# Reading a Nanobody Interface on a Small Sulfur Carrier Protein

The binder covers a mixed surface: a greasy patch of aromatic and aliphatic side chains, ringed by positively charged residues, with a few acidic and polar groups nearby. It belongs to the molybdopterin synthase sulfur carrier subunit, a small protein that supplies sulfur for making the molybdenum cofactor. The binder is a nanobody, numbered here sequentially along its chain.

Target: MNRIKILFFATLRERAGVKSLELDIPSDMTVEGLKEKLSTDYPNLKASMHAVILTVNREYSFEEAVIPPNAEIGLFPPVSGG

Starting binder: QVQLVESGGGLVQAGGSLRLSCAASGLTSRPDAVGWFRQAPGKEREFVAAIIYGRIINYADSVKGRFTISRDNSKNTQYLQMNSLKPEDTAVYYCAADVFDPKDPDEGDEYWGQGTQVTVSS

Folding the sequences together gives this model.
Amino acid sequence: MNRIKILFFATLRERAGVKSLELDIPSDMTVEGLKEKLSTDYPNLKASMHAVILTVNREYSFEEAVIPPNAEIGLFPPVSGG
Amino acid sequence: QVQLVESGGGLVQAGGSLRLSCAASGLTSRPDAVGWFRQAPGKEREFVAAIIYGRIINYADSVKGRFTISRDNSKNTQYLQMNSLKPEDTAVYYCAADVFDPKDPDEGDEYWGQGTQVTVSS
Repeated sequence: MNRIKILFFATLRERAGVKSLELDIPSDMTVEGLKEKLSTDYPNLKASMHAVILTVNREYSFEEAVIPPNAEIGLFPPVSGG
Repeated sequence: QVQLVESGGGLVQAGGSLRLSCAASGLTSRPDAVGWFRQAPGKEREFVAAIIYGRIINYADSVKGRFTISRDNSKNTQYLQMNSLKPEDTAVYYCAADVFDPKDPDEGDEYWGQGTQVTVSS
């Protein structure tokens, strides 16, 4: 299990109900897997997750990327939110 | 006390251009993200453009190629250059800035402007 920190920006904070959270994830979890977990744990984020901008350690990241230990994950509003 | 103040909104003909400004006062550090959002009557507020960590620039699909976000750190001011405006761009435009404390994420702050009306006539 790897400890990570997730930061929610702008309208995502309102939908998540928190500014940030910390959690433990499997060491092989991908960006896609994290998005799925957050959609399950925070249903108000589900509609947004397909289009959010996700950063890992302040760099743009992609679905297949494995999340490193101690990562700082940034979530920013979707490009085509509704 | 942090304040964001938008300016530059107004009435413009379709195909025209406007430049929105958002001046921040009271910020003690560079924001981690800055952006523009808009809300048309009867719709949810939607993302328009953002600069994230000073280098990642992203746009909503509906404005790509027409709008440009930029920032002058020395003036704590961000801009939205809106070209080739369409009636569907009519909305109240809000600027936003997020300041995040890396040592204590719960102490970070989100700031919004009051909004400026943009109306594009056909």

In the starting model, binder residues A33, I52 and Y53 lie against target F76, while F47 meets P78 and V79. Charge frames the patch: binder D32 pairs with target R58, and binder R55 with target E59. On CDR3, D98 reaches target F9 and A10.

Structures and binding effects alike are computed, not measured; they are plausible, but remain predictions. Each variant is compared with the running best and replaces it only if it is computed to be more favorable.

## Y53R, P102L, E110Q

This variant combines a CDR2 swap, Y53R, with two on CDR3, P102L and E110Q. Together they are computed to be unfavorable, so the starting design stays. Y53 had touched target T55, R58 and F76, P102 had only grazed K5, and E110 had rested on A10. The model places none of the replacements confidently. R53 may suffer from bringing positive charge near target R58, but the three effects can't be separated.

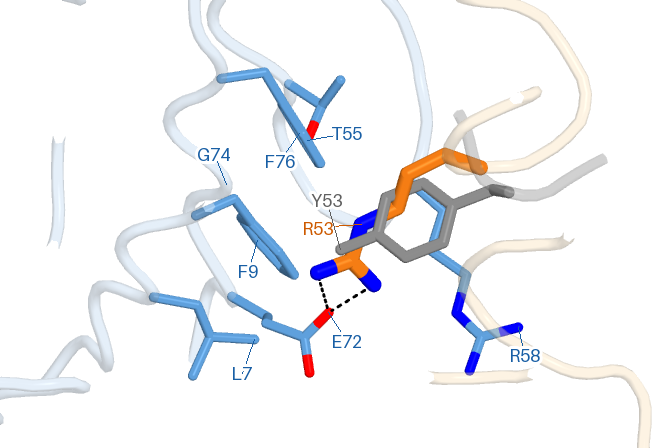
Y53R in close-up, old side chain gray and new one orange, with target residues including T55, R58 and F76 in blue. Dashes in these pictures mark polar contacts in a single prediction; the description keeps to bonds found in a majority of the models.

## A33F

A33 sits on CDR1, where its small side chain reaches only target F76. The A33F swap is computed to be favorable and is carried forward. F33 keeps F76 and adds F9, A10 and P77, while binder F37 gains contact with T11. The likely reason is size: a large aromatic side chain covers more of this nonpolar patch than a methyl group can.

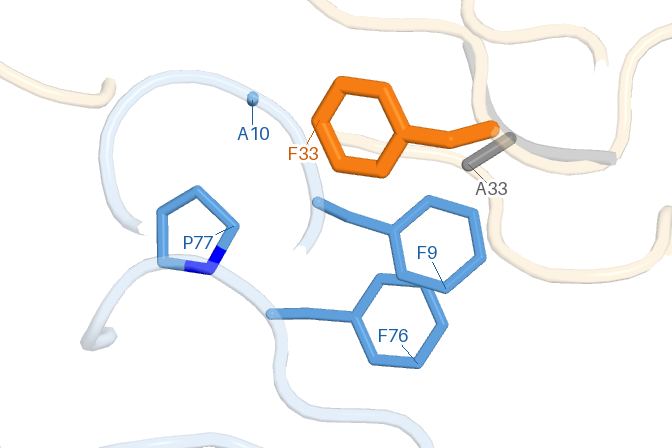
A33F in close-up with target residues F9, A10, F76 and P77.

## Y53M, D106T

Y53M changes CDR2, and D106T changes CDR3. The pair is computed to be strongly unfavorable, and both swaps are dropped. Y53 had contacted target T55, R58 and F76; D106 had bonded to S20 through its side chain and to K19 through its backbone. Neither new residue has a dependable position in the model. Losing the negative charge of D106 near K19 may hurt, though the share of each swap is unknown.

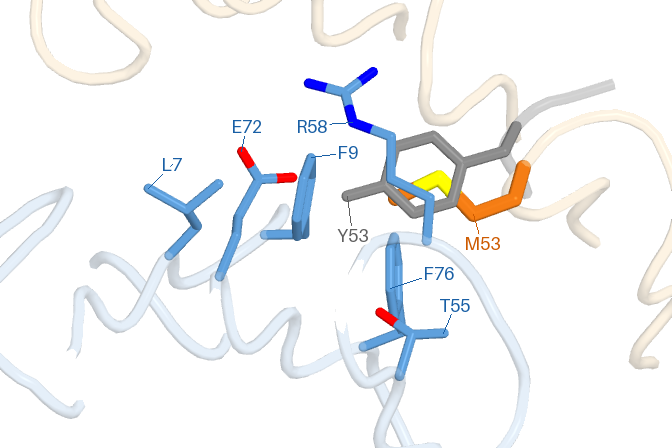
Y53M in close-up with target residues including T55, R58 and F76.

## G108V

G108 is a CDR3 glycine whose backbone hydrogen-bonds to target K19. Swapping it for valine is computed to be unfavorable, so glycine remains. V108 does gain contact with target F9 and R13, and its backbone now bonds to R13. In exchange, the backbone bonds from both position 108 and D106 to K19 disappear, a loss that may outweigh the added contact.

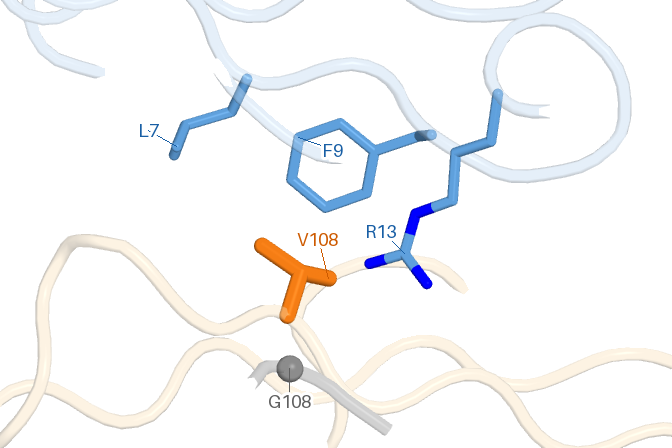
G108V in close-up with target residues L7, F9 and R13.

## F100Y

F100, on CDR3, rests against target L7 and F9. F100Y is computed to be neutral, about level with the running best, and is not adopted. Y100 keeps both contacts, adds R13, and forms hydrogen bonds to R13 and to the backbone of F8 and K19. On paper that looks like a gain; the contacts don't explain why the prediction hardly moves.

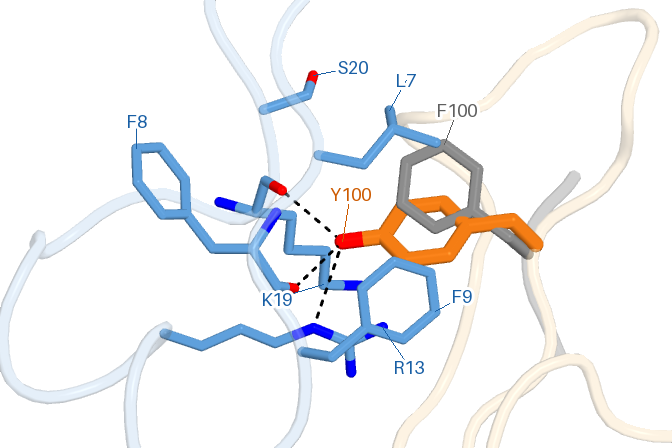
F100Y in close-up with target residues including F8, F9, R13 and K19.

## Y53F, N58Y, D109E

Two swaps fall on CDR2, Y53F and N58Y, and one on CDR3, D109E. The trio is computed to be strongly favorable and becomes the running best. F53 retains the contacts of Y53 with target T55, R58 and F76. Y58 keeps N58's contacts with I53 and V79, adds F76, and hydrogen-bonds to the backbone of P77. E109 still only skims the target, near R13 and K19. Y58's larger, aromatic yet polar side chain is a plausible contributor, but nothing here isolates it.

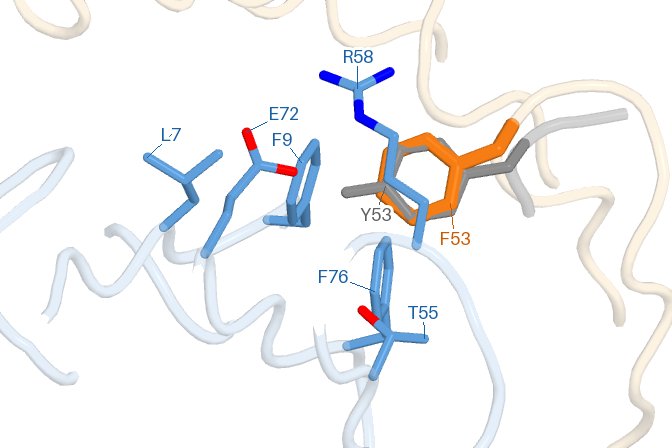
Y53F in close-up with target residues including T55, R58 and F76.

## V34L, I52L

V34L lies on CDR1 and I52L on CDR2. As a pair they are computed to be favorable, and both are kept. Position 34 has no steady target contact before or after, while L52 rests on target F76 just as I52 did. Elsewhere, the backbone of I57 gains a hydrogen bond to target Y60, and E110 no longer sits near like-charged E14. Easing that repulsion may help, but the direct contacts at the swapped positions explain little.

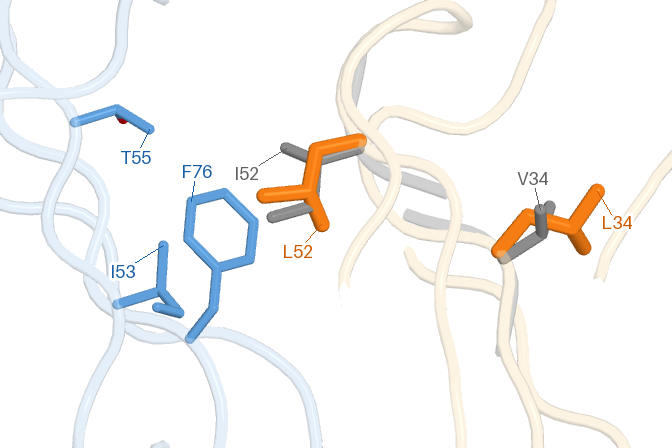
I52L and V34L in close-up with target residues I53, T55 and F76.

## D98W, F100I, D106R

All three swaps are on CDR3: D98W, F100I and D106R. The combination is computed to be strongly unfavorable and is discarded. D98 had formed a salt bridge with target R13 and a hydrogen bond to the backbone of A10. F100 had touched L7, F9, R13 and K19, and D106 had bonded to K19 and S20. The model gives no reliable position for any replacement. Removing two negative charges from a positively charged neighborhood is a likely problem, though F100I may contribute too.

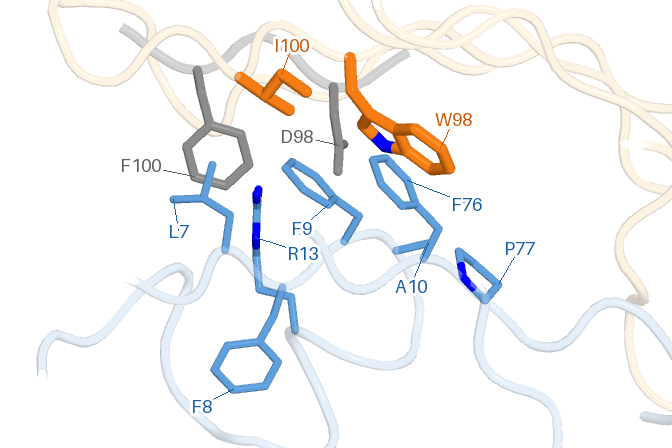
F100I and D98W in close-up with target residues including F9, A10 and R13.

## G108V, E110T

G108V returns, now on an updated background and joined by E110T, also on CDR3. This pair is computed to be favorable and is carried forward. V108 rests on target R13. T110 gives up E110's salt bridge with R13 and its contact with A10, but hydrogen-bonds to R13. Nearby, E107 gains a salt bridge with K19, which may offset the losses. Since G108V alone was unfavorable on an earlier background, the result can't be credited to valine by itself.

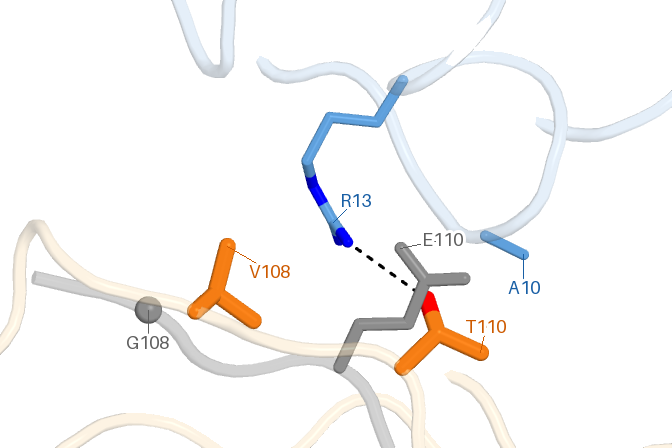
E110T and G108V in close-up with target residues A10 and R13.

## F53S, I57P

Both swaps, F53S and I57P, are on CDR2. They are computed to be strongly unfavorable, leaving the running best unchanged. F53 had covered target F9, T55, R58 and F76, and the backbone of I57 had bonded to Y60. Neither replacement is confidently placed. Serine is small and polar, so it probably covers the greasy patch poorly; I57P may add its own penalty.

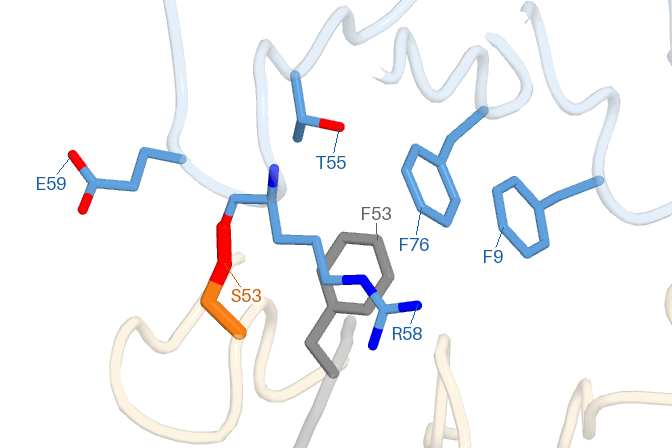
F53S in close-up with target residues including F9, T55, R58 and F76.

## Y58L, D106Q

This variant joins Y58L on CDR2 to D106Q on CDR3. The prediction is strongly unfavorable, and neither swap is kept. L58 still touches target I53 and now Y60, but loses F76, V79 and the hydrogen bond to the backbone of P77. Q106 merely brushes K19, without D106's salt bridge to K5. Both the lost polar bond and the lost charge could matter; the pair doesn't tell them apart.

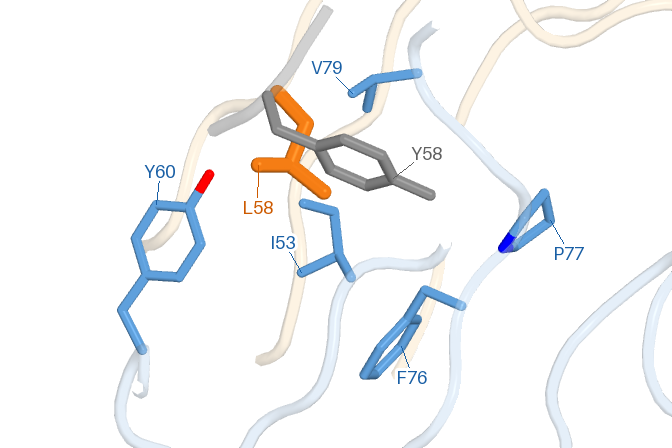
Y58L in close-up with target residues I53, Y60, F76, P77 and V79.

## F33I

F33 is the CDR1 residue resting on target F9, A10, F76 and P77. Replacing it with isoleucine is computed to be strongly unfavorable, so F33 stays. I33 holds on to F9 and F76 but loses A10 and P77. Binder Y58 also loses F76 and its bond to the backbone of P77. Isoleucine is greasy too, so the shortfall probably lies in its smaller, non-aromatic side chain.

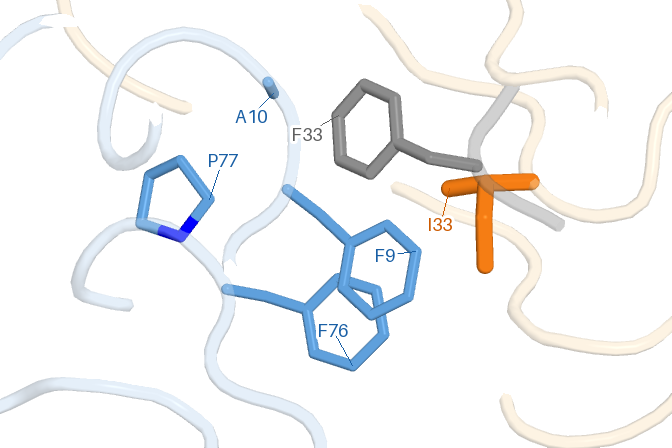
F33I in close-up with target residues F9, A10, F76 and P77.

## D98S, E107Q

D98S and E107Q both alter CDR3. Together they are computed to be strongly unfavorable and are set aside. S98 touches target F9 but loses D98's salt bridge with R13 and its bond to the backbone of A10. Q107 still hydrogen-bonds to K19, though without a charge. Losing two opposite-charge pairings is the likeliest reason, with the shares unresolved.

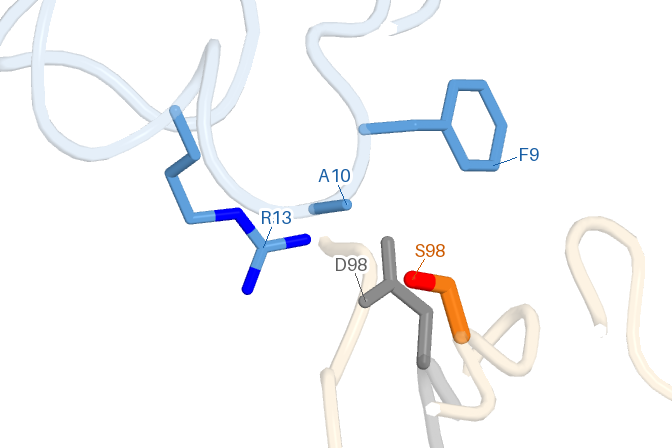
D98S in close-up with target residues F9, A10 and R13.

## Y58F

On CDR2, Y58F removes a single hydroxyl group. The swap is computed to be strongly unfavorable, and Y58 is retained. F58 keeps target I53 and gains Y60, but loses F76, V79 and the bond to the backbone of P77. Binder F47 picks up I53 and V79, evidently without making up the difference. With the aromatic ring still present, the missing polar group is the likely cause.

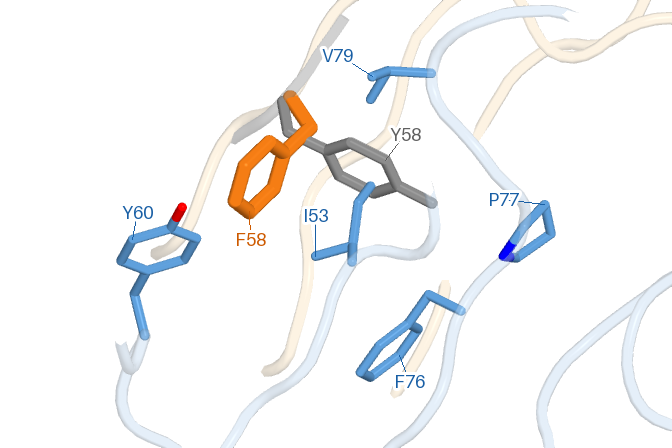
Y58F in close-up with target residues I53, Y60, F76, P77 and V79.

## I56V, E107F

I56V trims a CDR2 side chain, while E107F replaces a CDR3 acid with an aromatic residue. The two are computed to be strongly unfavorable and are not kept. I56 had rested on target E59 and Y60; V56 just skims R58. F107 still touches K19 but has no charge to pair with it, a probable weakness. How much I56V adds is unclear.

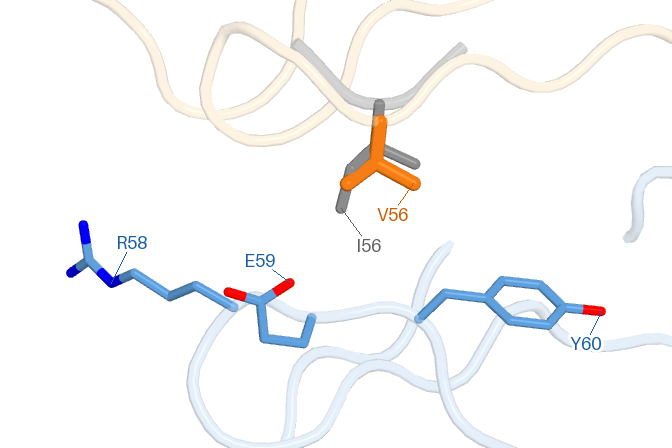
I56V in close-up with target residues R58, E59 and Y60.

## D98Y, E107D

Both swaps are on CDR3: D98Y removes an acid, and E107D shortens one. The result is computed to be strongly unfavorable, so the running best stands. D98 had paired with target R13 and bonded to the backbone of A10, while E107 had paired with K19. Neither new residue is placed with confidence. Tyrosine can't replace aspartate's negative charge opposite R13, a likely cost; the effect of E107D is unresolved.

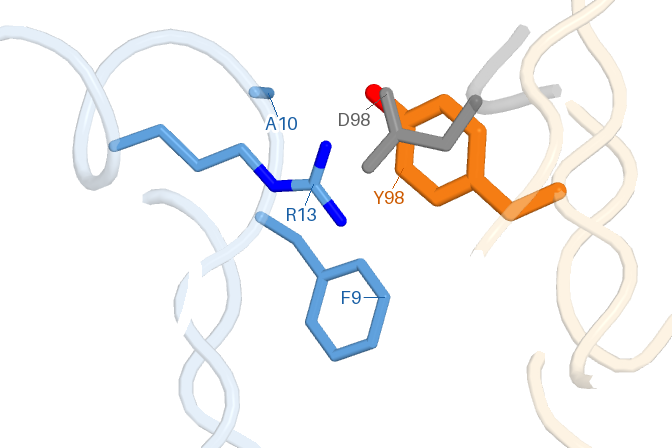
D98Y in close-up with target residues F9, A10 and R13.

## The best design

The overall best is the variant that added G108V and E110T. It also carries A33F, V34L, I52L, Y53F, N58Y and D109E, and is computed to be strongly favorable relative to the start, with a confidently modelled interface.

Final binder: QVQLVESGGGLVQAGGSLRLSCAASGLTSRPDFLGWFRQAPGKEREFVAAILFGRIIYYADSVKGRFTISRDNSKNTQYLQMNSLKPEDTAVYYCAADVFDPKDPDEVETYWGQGTQVTVSS

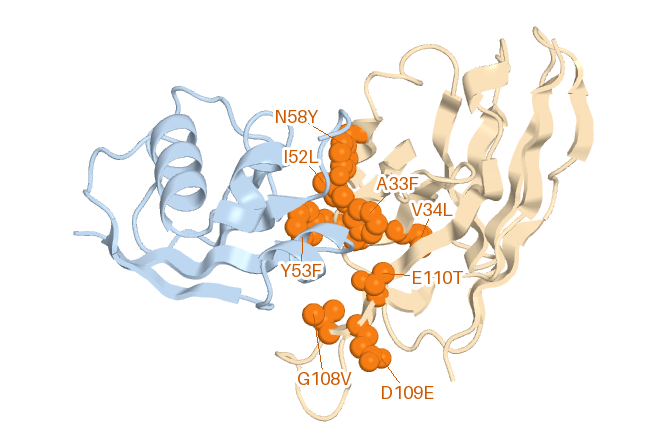
The whole final complex, target pale blue and binder pale orange, with side chains that differ from the start as orange spheres.

## What this target wants from a binder

The predictions favor a large aromatic residue at binder position 33, against target F9, A10, F76 and P77. This is among the clearest lessons, because alanine and isoleucine were each compared with phenylalanine alone. Position 58 favors tyrosine: it needs both the ring and the polar group that reaches the backbone of P77, and phenylalanine falls well short.

At position 53, an aromatic residue looks best. Arginine, methionine and serine all appeared in unfavorable variants, though always with other swaps. Leucine at 52 suits F76, but its own effect is unproven.

Around target K5, R13 and K19, the predictions favor keeping acids at 98, 106 and 107. Every variant that changed them fared much worse, but none changed one alone. Position 100 tolerates phenylalanine or tyrosine. Valine at 108 is best considered together with threonine at 110, not as a safe swap by itself.

What to avoid, then, is shrinking the aromatic side chains over the greasy patch, stripping the polar group from Y58, or removing negative charge that faces the target's lysines and arginine.